# A minibinder against a bacterial PIN domain, one mutation at a time

The target is a bacterial PIN domain-containing protein, or possibly one domain of it: MAFLLDSNIIIYSYSSEYEYLRALIVDESCIVSEISRVEVLGYHKLKKEEEKYVKDVFKYAPIIVPDEDVFDRAIEIRKKYNLKLGDSLIAATASVHDLEIYTRNLGDFERVIGLKCFNPIH

The starting design is a minibinder of 92 residues: MSVVEKFLEQLKTADPEEWFNTMKSFILYLGLDHPNYVDEIRDDVQLALNLVVESDKLTDSDRVELLEMMYDVLPAFRDEVREKLEIFRKRQ

Backbone model:
């Protein structure tokens, strides 16, 4: 089953502590979102060496560009579950594309009925 | 089994499209480790380079694409990659 990485998983994978997450990033079932590209690369405290790493991930990993269906679903999810904008868009992407979300924040995503979630962090 | 060993095993049974995509994943993996492990990954980078150059699963256009990716994600190895890249660009 294909899976969608939450933005923070990509950030964690840079550090030595979580480098085992890099095998997930290169897994054939791994998908990232343009929403995550904005959240991660747009982060004001992003260091230059981290920036190169993250750019390579988003340049070469399979990536989804959200469309009207994703935005419509994000509106529904945000209204019903009161998720933050970014989380609503990620959940909507997973819902529309039938993906499992890999996230450290199971508490927010598990509330969304029908959404499959997994925490890959040990 | 190491991540590299898993890639090598996948390549053994891959058709040309799977082979190309598996090589892209392998190259990206080496690049993500590269800043911290240059000396440790040197043999794996040379192995990847030889696979790209020698495989009968690739067109010369595919080789150029993979070599350009290696040049982009493996800056410490650009001299070696550029040497091979120039060969295949001349053949086109």
């Amino acid at each position: 089953m294909a899976f969608l990485l939450d933005s923070n998983i990509i950030i964690y994978s840079y550090s030595s502590e979580y480098e085992y997450l890099r095998a997930l990033i290169v897994d054939e079932s791994c998908i990232v979102s343009e929403i995550s590209r904005v959240e991660v690369l747009g982060y004001h405290k992003l260091k230059k060496e981290e920036e190169k790493y993250v750019k390579d991930v988003f340049k070469y990993a399979p990536i989804i560009v959200p469309d009207e269906d994703v935005f419509d679903r994000a509106i529904e999810i945000r209204k019903k579950y009161n998720l933050k904008l970014g989380d609503s868009l990620i959940a909507a992407t997973a819902s529309v594309h039938d993906l499992e979300i890999y996230t450290r924040n199971l508490g927010d995503f598990e509330r969304v009925i029908g959404l499959k979630c997994f925490n890959p962090i040990h | 089994m190491s991540v590299v060993e898993k890639f090598l095993e996948q390549l053994k049974t891959a058709d040309p499209e799977e082979w190309f995509n598996t090589m892209k994943s392998f190259i990206l993996y080496l690049g993500l480790d590269h800043p911290n492990y240059v000396d440790e990954i040197r043999d794996d980078v040379q192995l990847a380079l030889n696979l790209v150059v020698e495989s009968d699963k690739l067109t010369d256009s595919d080789r150029v694409e993979l070599l350009e990716m290696m040049y982009d994600v493996l800056p410490a190895f650009r001299d070696e990659v550029r040497e091979k890249l120039e060969i295949f660009r001349k053949r086109q």

The site on the target joins two largely helical stretches. One carries E19, R22, A23, I25 and V26 and runs into a loop containing E28. The other carries K52, Y53, D56, V57, K59 and Y60. The binder faces them mainly with helices 2 and 4.

All structures and effects on binding described here come from computation, and none has been measured. Each mutant is compared with its parent, the best design up to that point, and a mutation is carried forward only if it improves the prediction.

## Around target Y60 and V26

Could M69->Y, in binder helix 4, boost binding to the target?

Result: No, it is predicted to reduce binding greatly. In the parent, M69 rests against target Y60, whereas the tyrosine only grazes it. Other contacts go too: binder L28 with target D56, binder L32 with target V57, and the hydrogen bond from binder Y37 to target E19. The spread of these losses suggests that a rigid ring in place of flexible methionine shifts how the binder sits.

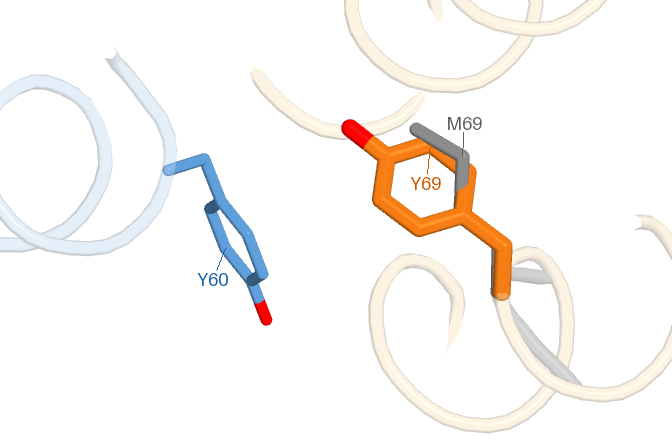
M69->Y beside target Y60, with the old binder laid onto the new pose, the old side chain in gray, the new one in orange and the target residue in blue. The close-ups each come from a single predicted structure, whose polar contacts are dashed; the description keeps to bonds found in a majority of the models.

Does F7->Y, in binder helix 1, leave the target held more firmly than the parent does?

Result: No, about as firmly, according to the prediction. F7 lies against target V26, while the tyrosine only brushes A23 and V26. Meanwhile binder N21 gains a hydrogen bond and packing with target E28, and binder S25 settles against V26. These gains may offset the looser contact of the ring. The parent keeps F7.

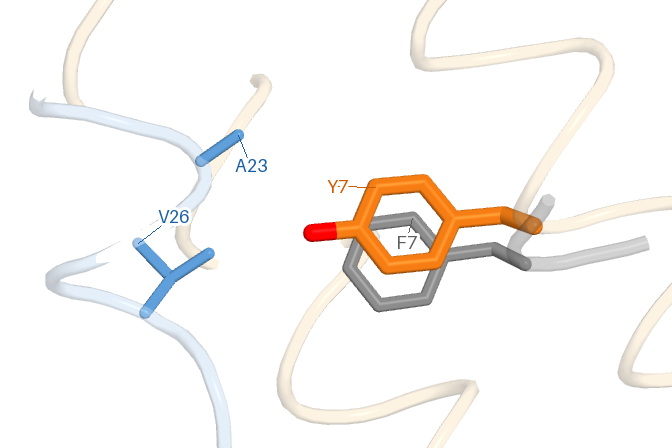
F7->Y with target A23 and V26.

Relative to the parent, would F7->V be expected to raise or lower binding?

Result: Lower it, most likely. Valine makes no lasting contact with the target, so the packing on V26 is lost. New packing by binder L32 on target I25 and by binder Y37 on target E19 does not make up the difference. Taken with the tyrosine mutant, this suggests that position 7 benefits from the reach of an aromatic side chain.

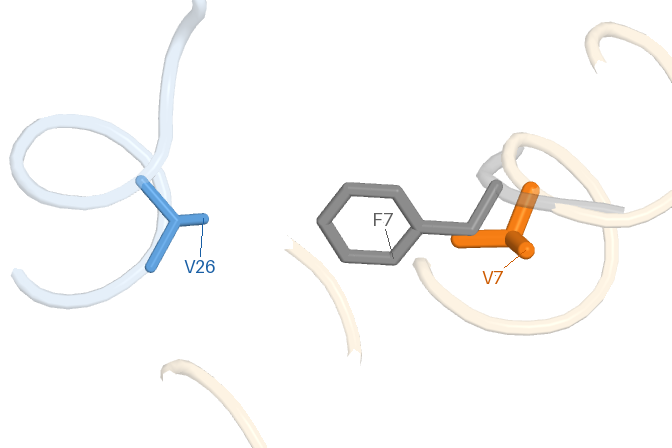
F7->V with target V26.

What does S25->I, in binder helix 2, do to affinity for the target?

Result: It lowers the predicted affinity sharply. S25 forms a hydrogen bond with the backbone of target V26, and isoleucine can only lean against that residue. Binder Y29 also loses its packing on target R22, although binder L32 and Y37 gain packing on target I25 and E19. A plausible cause is that a branched, nonpolar side chain covers a backbone group while depriving it of a polar partner.

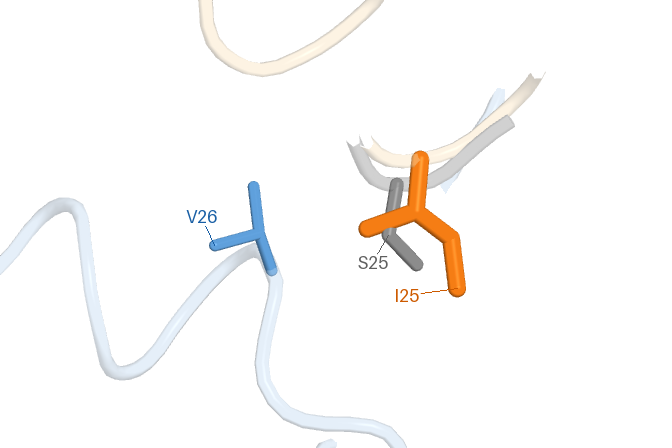
S25->I with target V26.

## Helix 4 and neighbouring helix 3

Does D72->L, in binder helix 4, weaken or strengthen binding?

Result: It weakens predicted binding severely. D72 makes a salt bridge with target K59, a backbone hydrogen bond to target K52, and both a hydrogen bond and packing with target Y60. It also lies near the like charge of target D56. The mutant cannot be placed reliably on the target, so its contacts are unknown. Leucine has no charged or polar group, and losing those interactions probably outweighs any relief from repulsion.

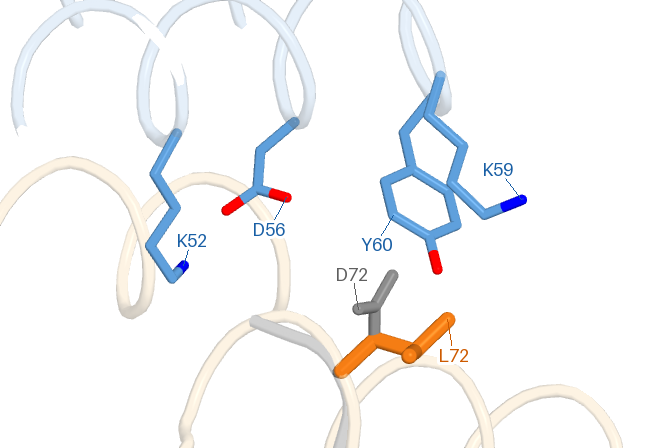
D72->L with target K52, D56, K59 and Y60.

Say Q46->E is introduced into binder helix 3. Gain, loss, or no real change in binding?

Result: No real change is predicted. Neither glutamine nor glutamate keeps up any contact with the target, so the added charge has no evident partner. Binder L32 picks up packing on target I25 without a clear benefit, and the starting design remains the parent.

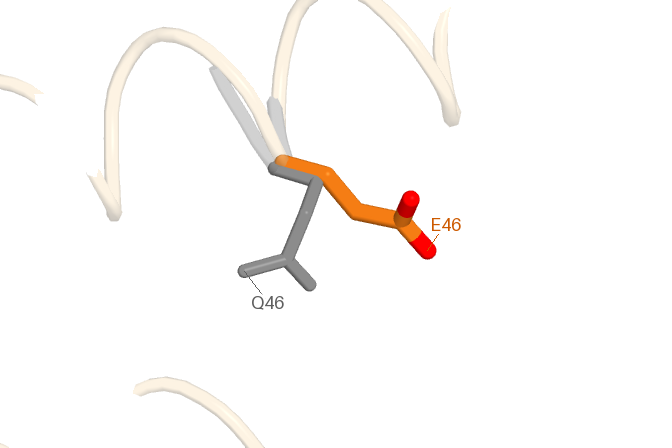
Q46->E, with no target residue near enough to be drawn.

## The surface between target V26, D56 and Y60

Could L28->Y, in binder helix 2, boost the binder's hold on the target?

Result: No, it is expected to reduce binding. L28 spans both stretches of the site, touching target V26, D56 and Y60. Tyrosine keeps V26 and Y60, trades D56 for V57, and adds a hydrogen bond to the V57 backbone. Its neighbours rearrange: binder F7 leaves target V26, and binder L32 gives up target V57 while gaining R22 and V26. Making room for the ring appears to cost more than the new bond returns.

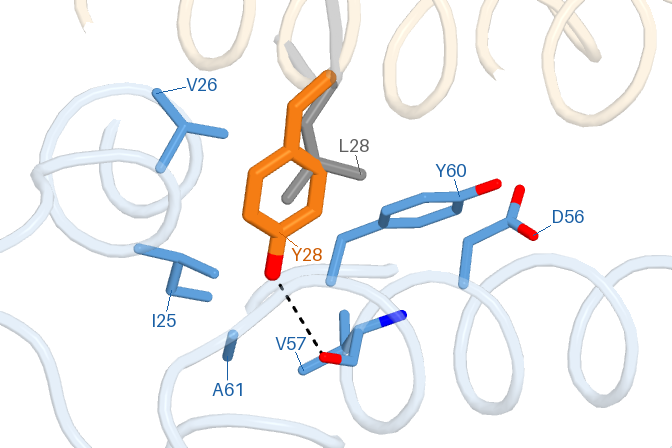
L28->Y among target I25, V26, D56, V57, Y60 and A61.

With V73->L in binder helix 4, is the target bound more firmly than by the parent?

Result: No, the modelled binding is about as firm. Leucine lies against target D56 and Y60, just as valine does. Elsewhere, binder N21 and S25 gain contacts with target E28 and V26, while binder F7, L28 and Y37 lose contacts with target V26, D56 and E19, respectively. Either aliphatic side chain seems to serve, and V73 stays.

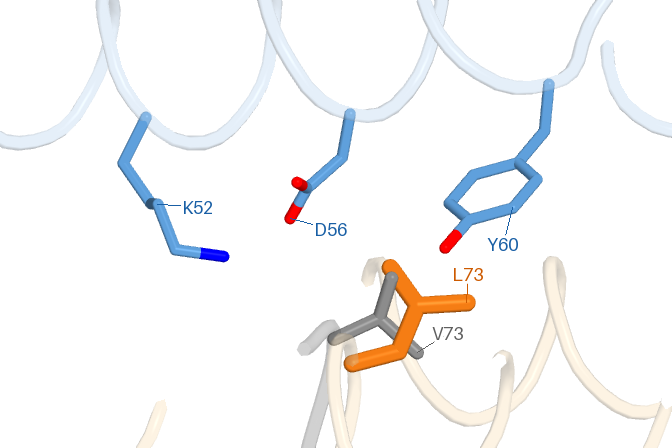
V73->L with target K52, D56 and Y60.

Would L28->T be expected to raise or lower binding relative to the parent?

Result: Lower it, most likely by a wide margin. No trustworthy arrangement of the complex emerges, so there are no new contacts to compare. Threonine is shorter and more polar than leucine, and presumably cannot fill the space between target V26, D56 and Y60. With tyrosine also falling short, the position seems to need a nonpolar side chain of about leucine's size.

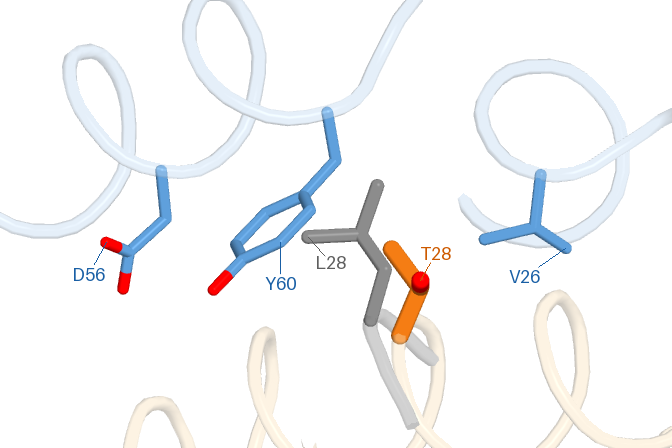
L28->T with target V26, D56 and Y60.

## Where helix 2 meets target R22

What does D33->Q, in binder helix 2, do to affinity?

Result: It raises the predicted affinity, and this mutant becomes the parent. D33 forms a salt bridge with target R22 but also sits close to the negative charge of target E19. Neutral glutamine still engages R22, now through a hydrogen bond. The likely lesson is that a salt bridge can be worth giving up when its charge is repelled by another residue nearby.

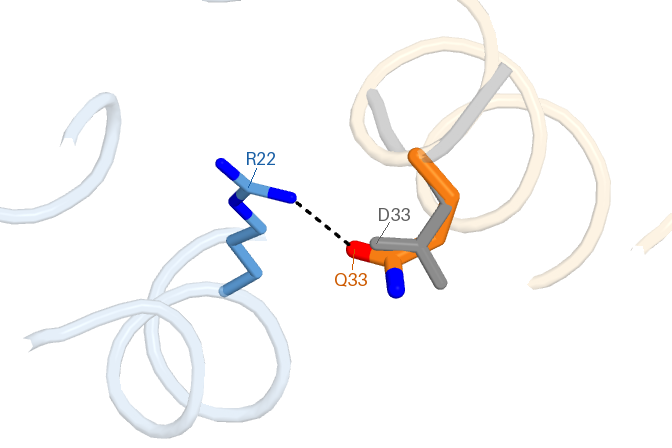
D33->Q with target R22.

Does L32->Y, next to the new Q33, weaken or strengthen binding?

Result: It weakens the computed binding. In this parent, L32 nestles against target R22, Y53 and V57 and makes a backbone hydrogen bond to R22. Tyrosine keeps that bond, contacts target V26, Y53, D56 and V57, and bonds to the D56 backbone. Binder N21 and K24 also gain hydrogen bonds, to target E28 and the Y60 backbone. However, position 32 stops packing against R22, and binder L28 loses target D56. The contacts do not readily explain the decline, though the ring may crowd a space that leucine fits.

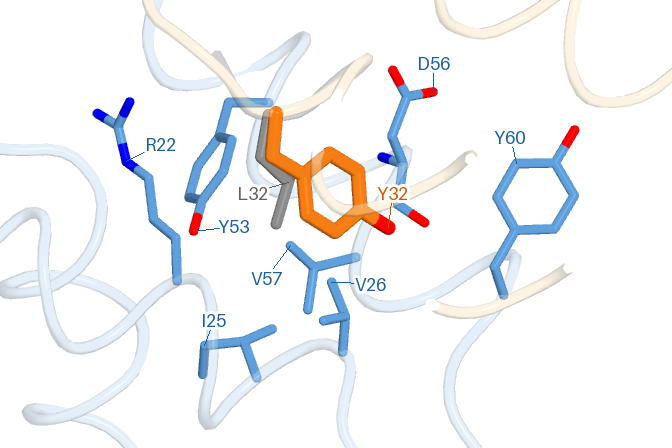
L32->Y among target R22, I25, V26, Y53, D56, V57 and Y60.

## Helix 4 against target K59 and Y60

Say D72->L is made in the parent that now carries Q33. Gain, loss, or no real change?

Result: A large predicted loss. This time the contacts can be read. Leucine keeps the backbone hydrogen bond to target K52 and rests on K59 and Y60, but the salt bridge to K59 and the hydrogen bond to Y60 are gone. Binder V3 and Y29 also lose touch with target A23. Nonpolar contact appears to be a poor substitute for the carboxylate's interactions, even with the like charge near target D56 removed.

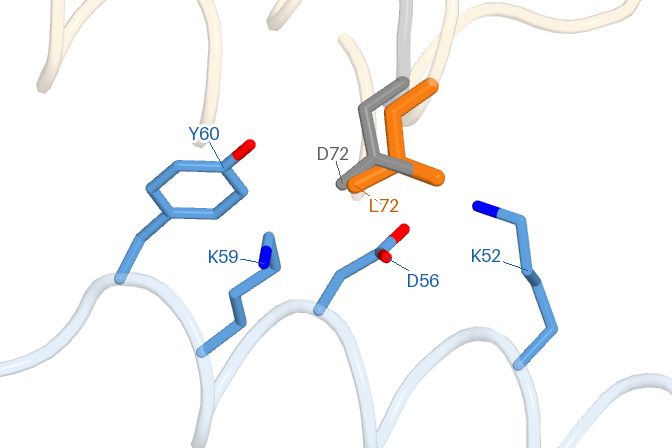
D72->L beside target K52, D56, K59 and Y60.

Could M69->Y boost binding in the Q33 parent?

Result: No, it is again predicted to reduce binding greatly. Here tyrosine does lie against target Y60, as methionine does. Yet binder L28 loses target D56, binder Y29 loses target A23, and binder L32 exchanges target V57 for D56. The losses at L28 and L32 occur with both parents, which hints that the ring disturbs the seating of helix 2.

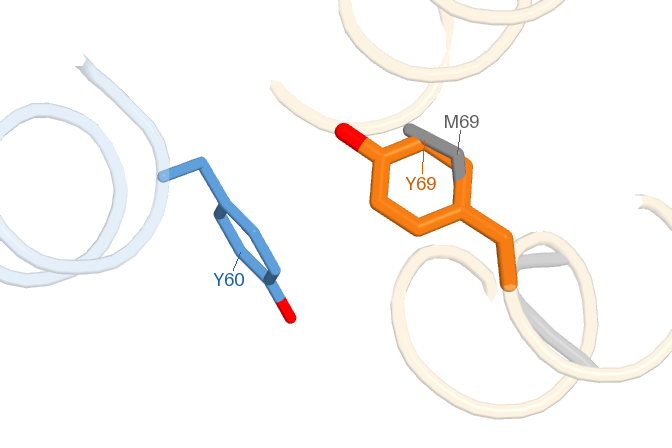
M69->Y with target Y60, the old binder laid onto the new pose.

## Along the target from R22 to E28

Does Y29->E, in binder helix 2, leave the target more firmly bound than the parent does?

Result: No, far less firmly, by the prediction. Y29 covers target R22, A23 and V26, while glutamate only skims R22 and V26 and forms no salt bridge with the arginine. Binder V3 loses target A23 as well, though binder L32 gains target I25. The ring's broad surface is probably what matters, and a negative charge is poorly matched to the nonpolar A23 and V26.

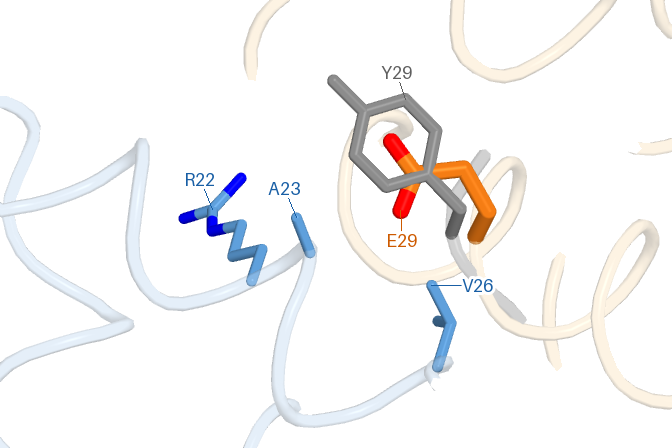
Y29->E with target R22 and V26.

Relative to the parent, would S25->R, in the same helix, be expected to raise or lower binding?

Result: Raise it, most likely, and the mutant becomes the parent, carrying both R25 and Q33. Arginine preserves serine's hydrogen bond to the backbone of target V26 and its packing on that residue. It also reaches target E28, lying against it and forming a salt bridge. Binder L32 gains target I25, while binder V3 and Y29 lose target A23. The contrast with isoleucine suggests that extra size is welcome when the side chain is flexible, keeps the backbone bond and meets an opposite charge.

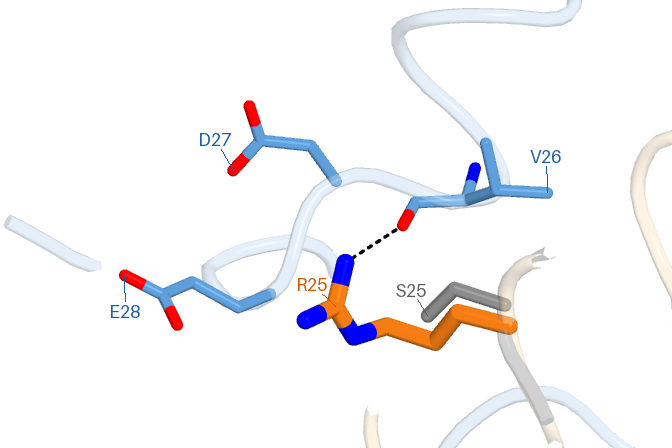
S25->R with target V26, D27 and E28.

## Beside the ring of target Y60

What does M69->W, in binder helix 4, do to affinity?

Result: It lowers the computed affinity steeply. Tryptophan contacts target Y60 as methionine does, and nothing else is gained or lost, so the contacts do not account for the drop. Together with the tyrosine mutants, it suggests that bulky aromatic side chains fit poorly here.

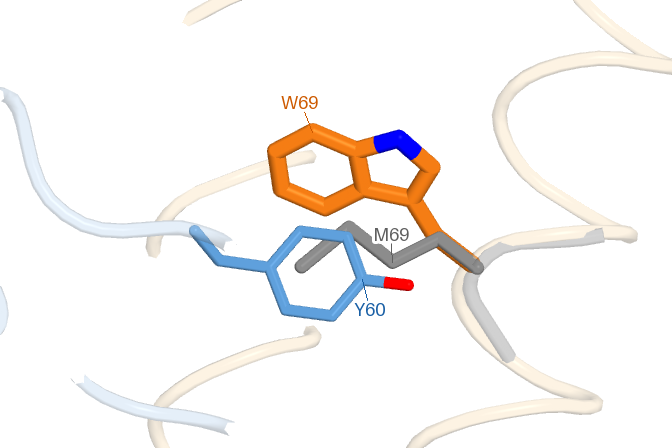
M69->W with target Y60.

Does M69->Q weaken or strengthen binding?

Result: Neither; predicted binding holds about steady, and the parent keeps M69. Glutamine lies against target Y60 in methionine's place. Both side chains are unbranched, flexible and similar in length, so shape may count for more than hydrophobicity at this position.

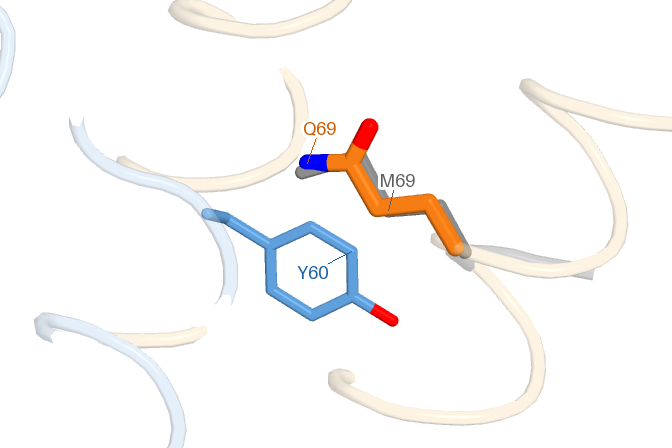
M69->Q with target Y60.

## The whole interface

The best design overall carries D33->Q and S25->R. It is predicted to bind far better than the starting design, and its interface is modelled with confidence.

Its sequence is: MSVVEKFLEQLKTADPEEWFNTMKRFILYLGLQHPNYVDEIRDDVQLALNLVVESDKLTDSDRVELLEMMYDVLPAFRDEVREKLEIFRKRQ

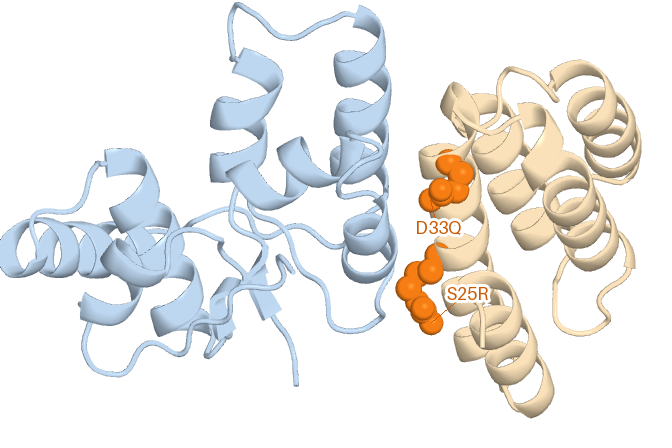
The whole final complex, with the target in pale blue, the binder in pale orange and the side chains changed by D33->Q and S25->R as orange spheres.

At the centre of this site, the predictions favor closely fitted nonpolar packing. Binder L28 spans target V26, D56 and Y60, and binder L32 meets target I25, Y53 and V57. Leucine does better than tyrosine at both positions, despite tyrosine's added hydrogen bonds. Aromatic rings are favored at binder position 29, over target R22 and V26, and at position 7, where phenylalanine and tyrosine fare alike.

Around that centre, they favor polar side chains matched to the local charges: arginine at binder position 25 for target E28 and the V26 backbone, neutral glutamine at 33 for target R22 with E19 nearby, and aspartate at 72 for target K59 and Y60. Target Y60 is also suited by slender methionine or glutamine at binder position 69, and by valine or leucine at 73.

The binder changes that the predictions argue against are large rings at 28, 32 and 69, short side chains at 7 and 28, acidic residues at 29 and 33, and nonpolar replacements that erase the side-chain hydrogen bonds at 25 and 72.